# Fitting a minibinder to a Paenibacillus (2Fe-2S)-binding protein

An arginine projects from a strand of the target, a (2Fe-2S)-binding protein from Paenibacillus, into a site rich in lysines. Facing it is a helical minibinder of 94 residues.

Target sequence: MKEYFVAKETEVSEGGVVTVQAGKRVITVFKINDEFYAMNNTCPHKGASLCEGKIDKERKIVRCPWHLWDWSVETGELEAYTKKRLPVYTVKVIDGDILLYTK

Starting binder: QNKLLKIIDVLKEFKKPTEDNKEWIKNDIYSILDDIIDDDDETDEAVEKFMDVLYGYNSKKRDKHIEGKKYLYKKFGDEFKEVIEYIYKDYILQ

Predicted structure:
Amino acid sequence: MKEYFVAKETEVSEGGVVTVQAGKRVITVFKINDEFYAMNNTCPHKGASLCEGKIDKERKIVRCPWHLWDWSVETGELEAYTKKRLPVYTVKVIDGDILLYTK
Amino acid sequence: QNKLLKIIDVLKEFKKPTEDNKEWIKNDIYSILDDIIDDDDETDEAVEKFMDVLYGYNSKKRDKHIEGKKYLYKKFGDEFKEVIEYIYKDYILQ
């Protein structure tokens, strides 16, 4: 497991978004209902940045800003086609630090 | 059994590698290799080499196609042979 520092918990408000470079990956981290979710930042449709997308807190999805594709932040699945998915990552808060884990 | 053969299913979903489907193909290949490789940096490199094989064949990036094949043969051996044979016979050369 590889560990990456994302941000201090106090620096991220509800509905807030932070990106982190993890190796070659750009990963976006969302705060939704006091929990943190992480997924690959690149929408595979045309390469839009999901950190610029609109969050629906009830459905726990991010909407791609270019063509309005809805991705689950929990599973990475595309809502319309559940066989399509983006990588998601484990996030933990330890001593006020938001930490991201990759394999 | 050869888990790389799932890549053939991905390629059948698309007629040929185009700029419009590039990110979809990349993401689908990633999902397959993520189940095979336990290191995310190694997974990302293998995905990049598959993309070099698919998109380097008919372009000015022919060196990337050749190097991608060498990498994938070294990494996967005979399992990759079945996939590359499909790619040449039924996908790139159609």

That arginine, target Arg25, meets binder helices 2 and 3. Helix 2 also lies against the target loops bearing Pro44 and Lys84, while the binder loop between these helices passes the target's last residue, Lys103.

All structures and binding changes here are computed predictions, not measurements. Each variant is made from the template, meaning the best design so far, and mutations are always in the binder.

## Helix 3 and the basic surface

Problem: Binder Thr43, in helix 3, only grazes target Arg25. What follows from Thr43 to Tyr?

Solution: Predicted affinity increases, and this variant becomes the template. Tyr43 rests against target Arg25 and Lys103, probably because its ring can reach their long hydrocarbon stems. Elsewhere, binder Ser31, Asp40 and Asp44 gain hydrogen bonds, although Asp40 gives up other contacts and binder Asp39 loses its salt bridge to target Lys2.

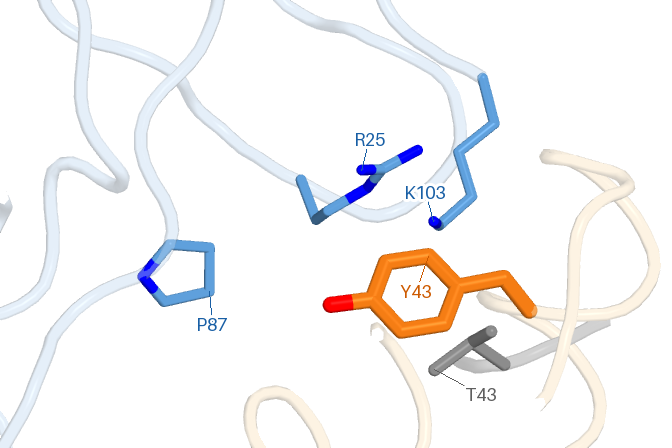
Thr43 to Tyr, with the old side chain gray, the new one orange, and target Arg25, Pro87 and Lys103 blue. Each close-up shows one of several predicted models, with close polar atoms joined by dashes; only those that persist from model to model count as bonds in the text.

Problem: Binder Glu23, in helix 2, touches target Pro44. Binder Asp44, in helix 3, forms a salt bridge with target Arg25 and a hydrogen bond to the target Lys24 backbone. How do Glu23 to Leu and Asp44 to Glu fare together?

Solution: Predicted binding is about the same, so the template stays. Leu23 still touches target Pro44, and Glu44 keeps the salt bridge and backbone bonding. A longer side chain at binder position 44 seems acceptable when it remains acidic.

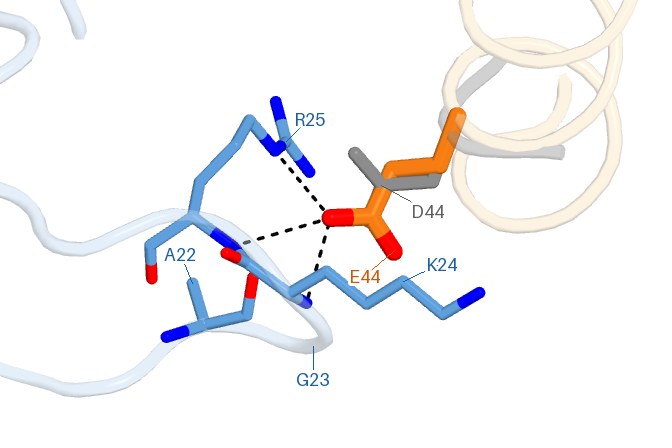
Asp44 to Glu beside target Gly23, Lys24 and Arg25.

Problem: Binder Glu13, in helix 1, pairs with target Lys84, and binder Glu48, in helix 3, with target Lys24. What is the effect of Glu13 to Arg with Glu48 to Lys?

Solution: The variant comes out far behind in the prediction and cannot be placed reliably on the target. Positive charges facing lysines probably turn attraction into repulsion, though each mutation's share is unknown.

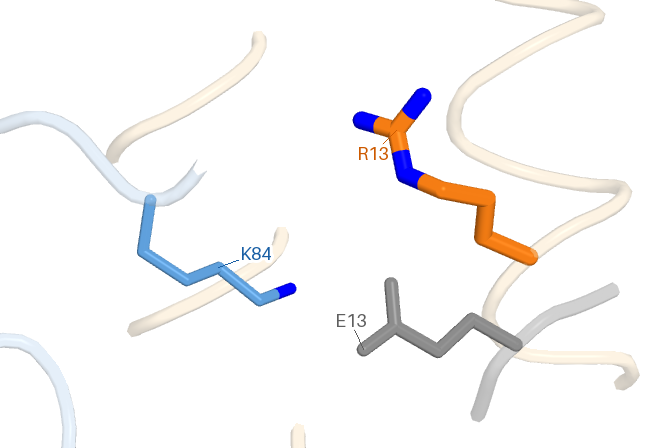
Glu13 to Arg near target Lys84.

Problem: Binder Glu13 has its salt bridge to target Lys84, and binder Asp41, in helix 3, has one to target Lys2. What about Glu13 to Tyr with Asp41 to Glu?

Solution: Predicted binding is weaker. Glu41 preserves its salt bridge, whereas Tyr13 hardly meets target Lys84. The lost charge pair is the likelier cause, but the mutations are not tested separately.

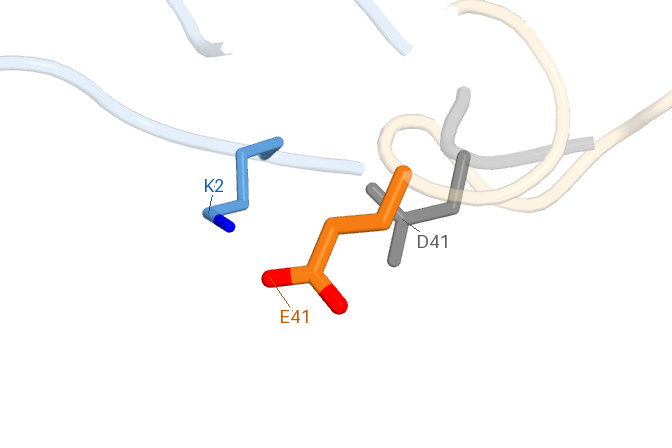
Asp41 to Glu opposite target Lys2.

## Helix 2, the connecting loop and the start of helix 3

Problem: Binder Asp34, in helix 2, engages target Lys103 through a salt bridge and a hydrogen bond from its own backbone. What does Asp34 to Val do?

Solution: Predicted affinity decreases sharply, and no dependable complex emerges. Valine cannot pair with a charge, and its branching near the backbone may also unsettle the helix.

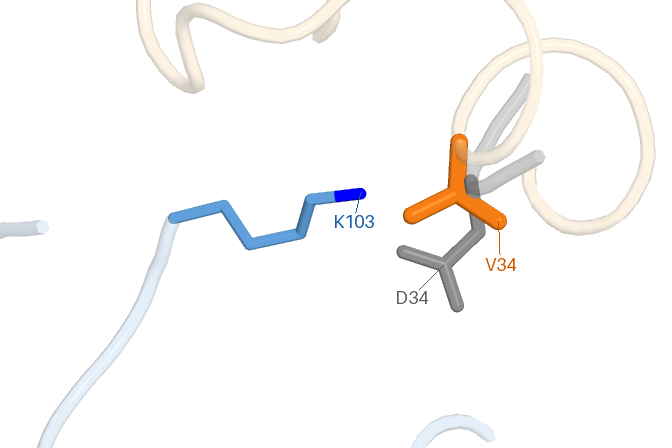
Asp34 to Val next to target Lys103.

Problem: Binder Glu23 lies against target Pro44. How does Glu23 to Phe compare?

Solution: It is inferior by the score. The ring spreads over target Thr42, Pro44, Lys46 and Gly47, but binder Ser31 loses its hydrogen bond to the target Arg85 backbone, and the salt bridge with target Lys24 passes from binder Glu48 to Glu45. In this template, the added packing may come at the expense of fit farther along helix 2.

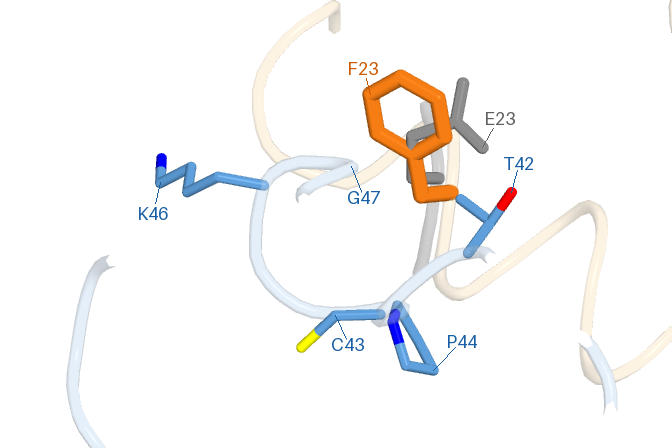
Glu23 to Phe against target Thr42, Pro44, Lys46 and Gly47.

Problem: Binder Asp44 sits against target Lys24 and Arg25, bonding to the backbone of the first and pairing with the charge of the second. What happens with Asp44 to Ile?

Solution: Predicted binding is much weaker, with no trustworthy arrangement of the chains. Isoleucine can supply neither polar interaction. Since glutamate is tolerated here, the carboxylate appears to matter more than exact size.

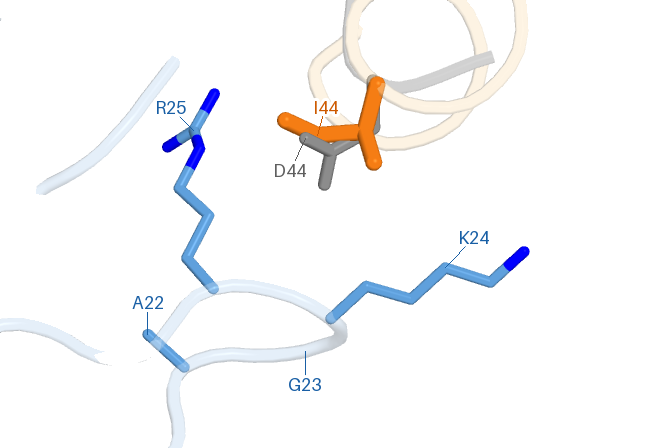
Asp44 to Ile beside target Gly23, Lys24 and Arg25.

Problem: Binder Asp40 and Asp44 both pair with target Arg25, and Asp40 also hydrogen-bonds to target Thr102 and the Lys103 backbone. Where do Asp40 to Ser and Asp44 to Asn leave the design?

Solution: It falls far behind in the prediction, and its placement is uncertain. Both replacements can form hydrogen bonds, which suggests that polarity without negative charge is insufficient around this arginine.

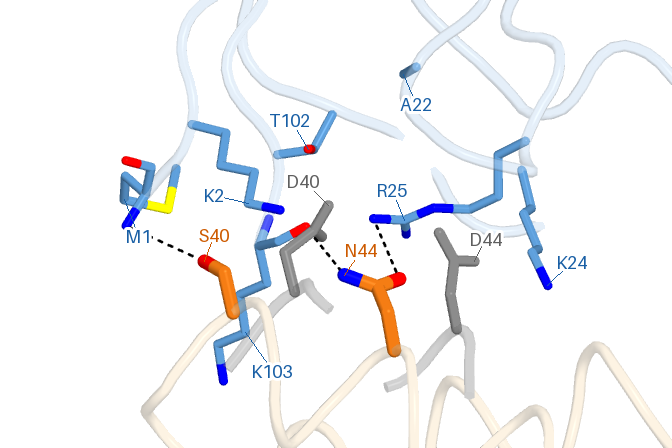
Asp40 to Ser and Asp44 to Asn among target Lys2, Lys24, Arg25, Thr102 and Lys103.

Problem: In the connecting loop, the backbone of binder Ile37 hydrogen-bonds to target Lys103, which binder Asp39 only brushes. What comes of Ile37 to His with Asp39 to Asn?

Solution: The variant is greatly inferior by the score and yields no credible binding geometry. The old contacts do not readily explain this; a changed loop shape or reduced negative charge might.

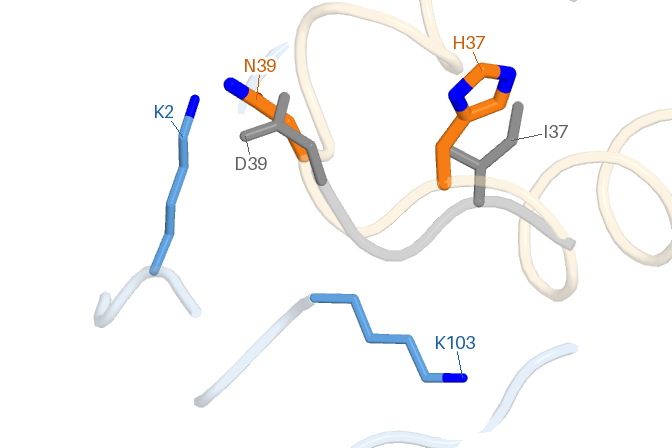
Ile37 to His and Asp39 to Asn near target Lys2 and Lys103.

Problem: Binder Asp38, also in the loop, has marginal contact with target Lys103, while binder Asp41 pairs with target Lys2. How do Asp38 to Glu and Asp41 to Asn perform?

Solution: There is a large decrease in predicted affinity, and the docking is unresolved. Neutralizing the partner of target Lys2 is a plausible cause, although the longer loop side chain could contribute.

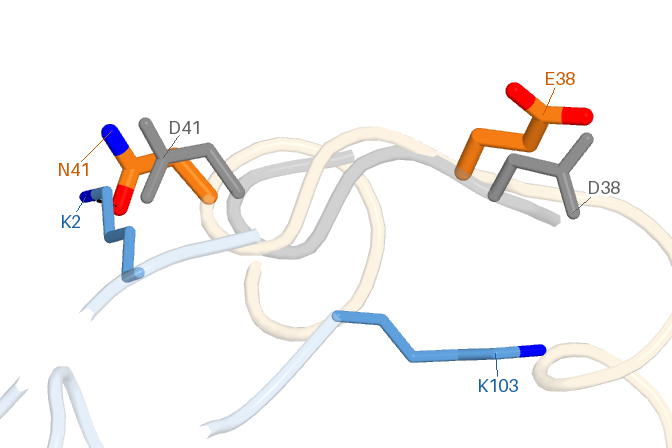
Asp38 to Glu and Asp41 to Asn with target Lys2 and Lys103.

## The target's Pro44 loop and the wider binder surface

Problem: Binder Glu23 contacts target Pro44. What is predicted for Glu23 to Arg?

Solution: This variant comes out behind. Arg23 hydrogen-bonds to the backbone of target Pro44 and His45 and reaches target Lys46 and Gly47, but binder Trp24 loses its backbone-to-backbone bond with Pro44. That loss, or positive charge beside a lysine, may outweigh the gains.

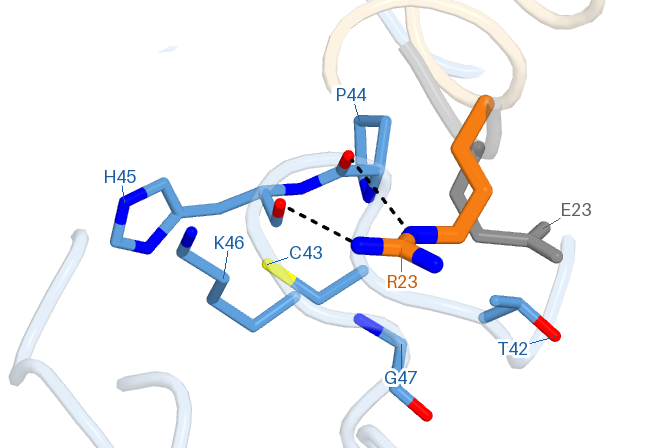
Glu23 to Arg by target Pro44, His45, Lys46 and Gly47.

Problem: Binder Trp24, in helix 2, nestles among target Pro44, His45, Trp69, Trp71 and Lys84, and binder Asp38 skims target Lys103. What results from Trp24 to Met with Asp38 to Gln?

Solution: Predicted binding is stronger, and both mutations enter the template. Met24 keeps the backbone bond and the packing with target Pro44, Trp69 and Lys84, while giving up target His45 and Trp71. Gln38 remains peripheral. The contacts do not explain the gain; flexible methionine may fit more easily, but either mutation could be responsible.

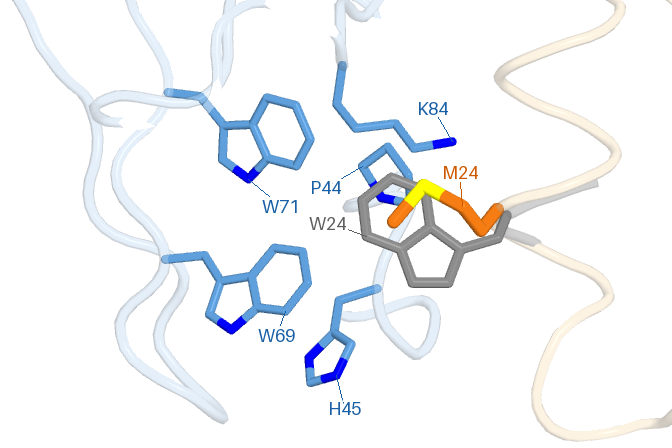
Trp24 to Met amid target Pro44, His45, Trp69, Trp71 and Lys84.

Problem: Binder Glu23 now touches target Pro44 and Gly47, while binder Lys69, in helix 4, has no lasting target contact. How does Glu23 to Phe with Lys69 to Ile turn out?

Solution: It is roughly level by the score, and neither mutation is kept. Phe23 again covers target Thr42, Pro44, Lys46 and Gly47. Its earlier penalty is not apparent, so its effect may depend on the rest of the binder.

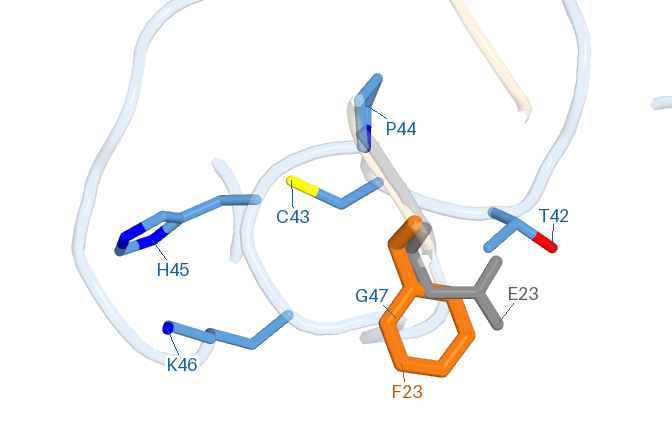
Glu23 to Phe along the target loop from Thr42 to Gly47.

Problem: In this template, binder Asp34 forms salt bridges with target Arg85 and Lys103. What does Asp34 to Val do here?

Solution: Predicted binding is again far weaker, without a reliable complex. The same result in two templates supports a need for aspartate's charge or shape at this spot.

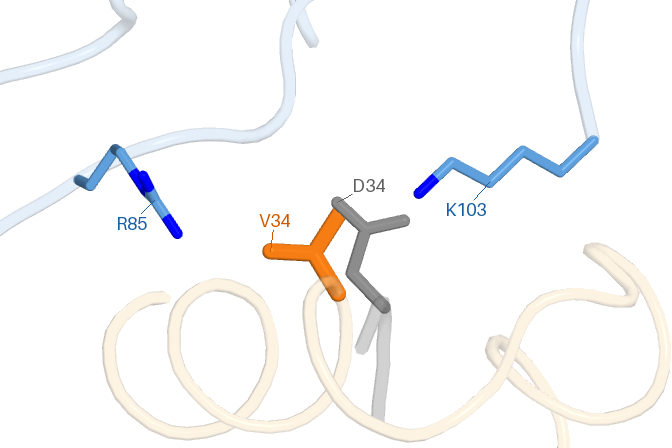
Asp34 to Val near target Arg85 and Lys103.

Problem: Binder Lys61 lies in a loop and makes no persistent contact with the target. What is the effect of Lys61 to Asp?

Solution: Predicted affinity is essentially unchanged, and the template stands. Asp61 finds no partner either, suggesting that extra negative charge does little away from the interface.

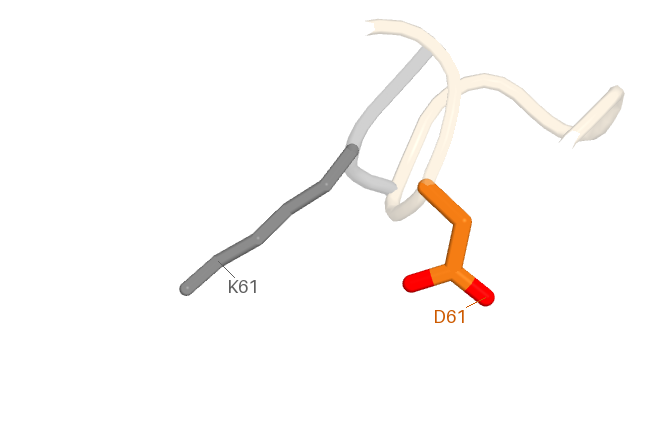
Lys61 to Asp, with no target residue close enough to be drawn.

Problem: Binder Met24 lies against target Pro44, Trp69 and Lys84, and binder Asp44 engages target Lys24 and Arg25. How do Met24 to His and Asp44 to Ser fare?

Solution: The prediction puts this variant far behind and leaves its binding mode in doubt. Serine removes a charge beside target Arg25, consistent with the other neutral replacements there, and polar histidine may suit the nonpolar patch less well than methionine.

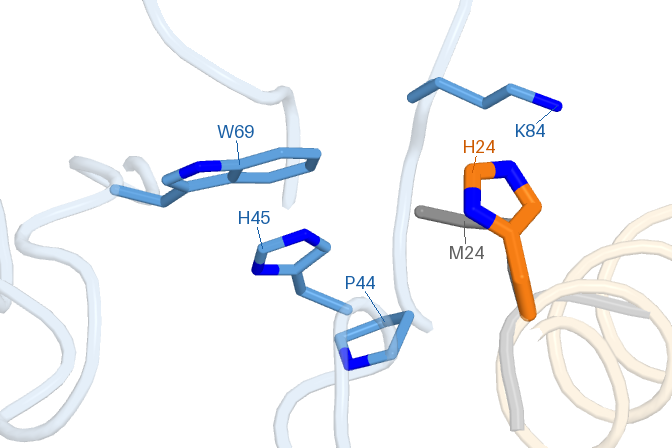
Met24 to His, with the variant laid onto the template's pose, near target Pro44, His45, Trp69 and Lys84.

Problem: Binder Glu23 touches target Pro44 and Gly47. Two turns along helix 2, binder Ser31 hydrogen-bonds with target Arg85. What follows from Glu23 to Phe with Ser31 to Val?

Solution: The pair comes out ahead in the prediction and joins the template. Phe23 covers target Thr42, Pro44, Lys46 and Gly47, and Val31 settles against target Arg85 and Pro87, although binder Glu48 loses its salt bridge to target Lys24. Phenylalanine brings no gain in the variants that retain Ser31, so the benefit probably comes from valine's packing or from the combination.

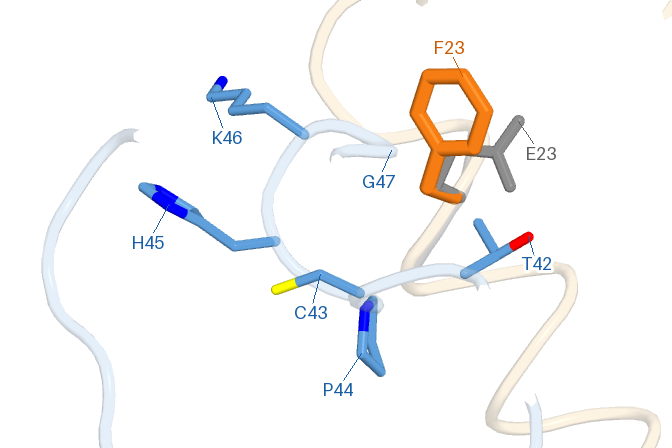
Glu23 to Phe facing target Thr42, Pro44, Lys46 and Gly47.

Problem: Binder Phe23 covers the target's Pro44 loop, and binder Val31 meets target Arg85 and Pro87. What happens with Phe23 to Met and Val31 to Ser?

Solution: Predicted affinity decreases steeply. Met23 misses target Thr42, and Ser31 regains its hydrogen bonding but does not pack against target Pro87. Binder Asp20 also loses its backbone bond to target Lys46, and binder Asn27 its contact with target Leu86. The ring and the valine may together seat helix 2 more snugly.

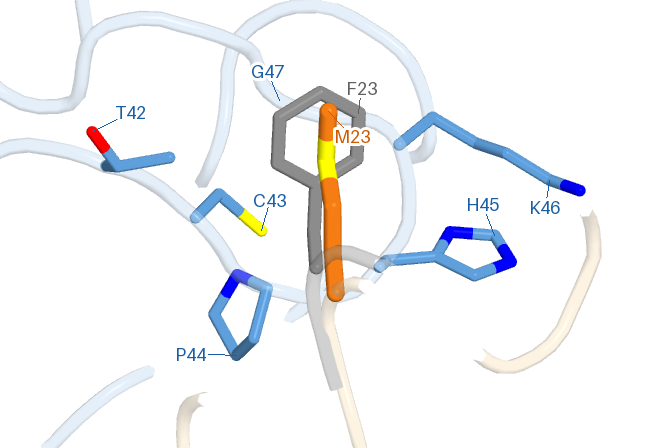
Phe23 to Met beside target Thr42, Pro44, Lys46 and Gly47.

## The whole interface

The best design overall carries Glu23 to Phe, Trp24 to Met, Ser31 to Val, Asp38 to Gln and Thr43 to Tyr. Its predicted binding is far stronger than the starting binder's, and its interface is modelled with confidence.

Final binder: QNKLLKIIDVLKEFKKPTEDNKFMIKNDIYVILDDIIQDDDEYDEAVEKFMDVLYGYNSKKRDKHIEGKKYLYKKFGDEFKEVIEYIYKDYILQ

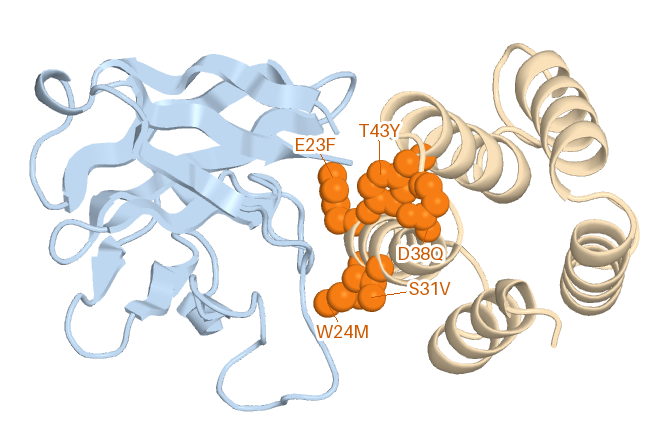
The final complex, with the target pale blue, the binder pale orange and side chains that differ from the start as orange spheres.

The predictions favor acidic side chains placed directly against the target's positive charges. The clearest cases are binder Asp34, facing target Lys103, and an acid at binder position 44, facing target Arg25. Paired mutations also support binder Asp40 at that arginine, an acid at binder position 41 for target Lys2, and binder Glu13 for target Lys84.

Around these charges, the predictions favor well-fitted packing. Binder Tyr43 lays a ring against target Arg25 and Lys103, while binder Met24 offers a nonpolar side chain to target Trp69 and keeps its backbone bond to target Pro44. An aromatic ring at binder position 23 is favored when accompanied by the small, nonpolar binder Val31.

The changes to avoid, by these predictions, are neutralizing or reversing those interface acids, putting arginine at binder position 23, and exchanging binder Ile37 and Asp39 together for histidine and asparagine. Added contacts deserve caution whenever they displace existing hydrogen bonds to the target's backbone.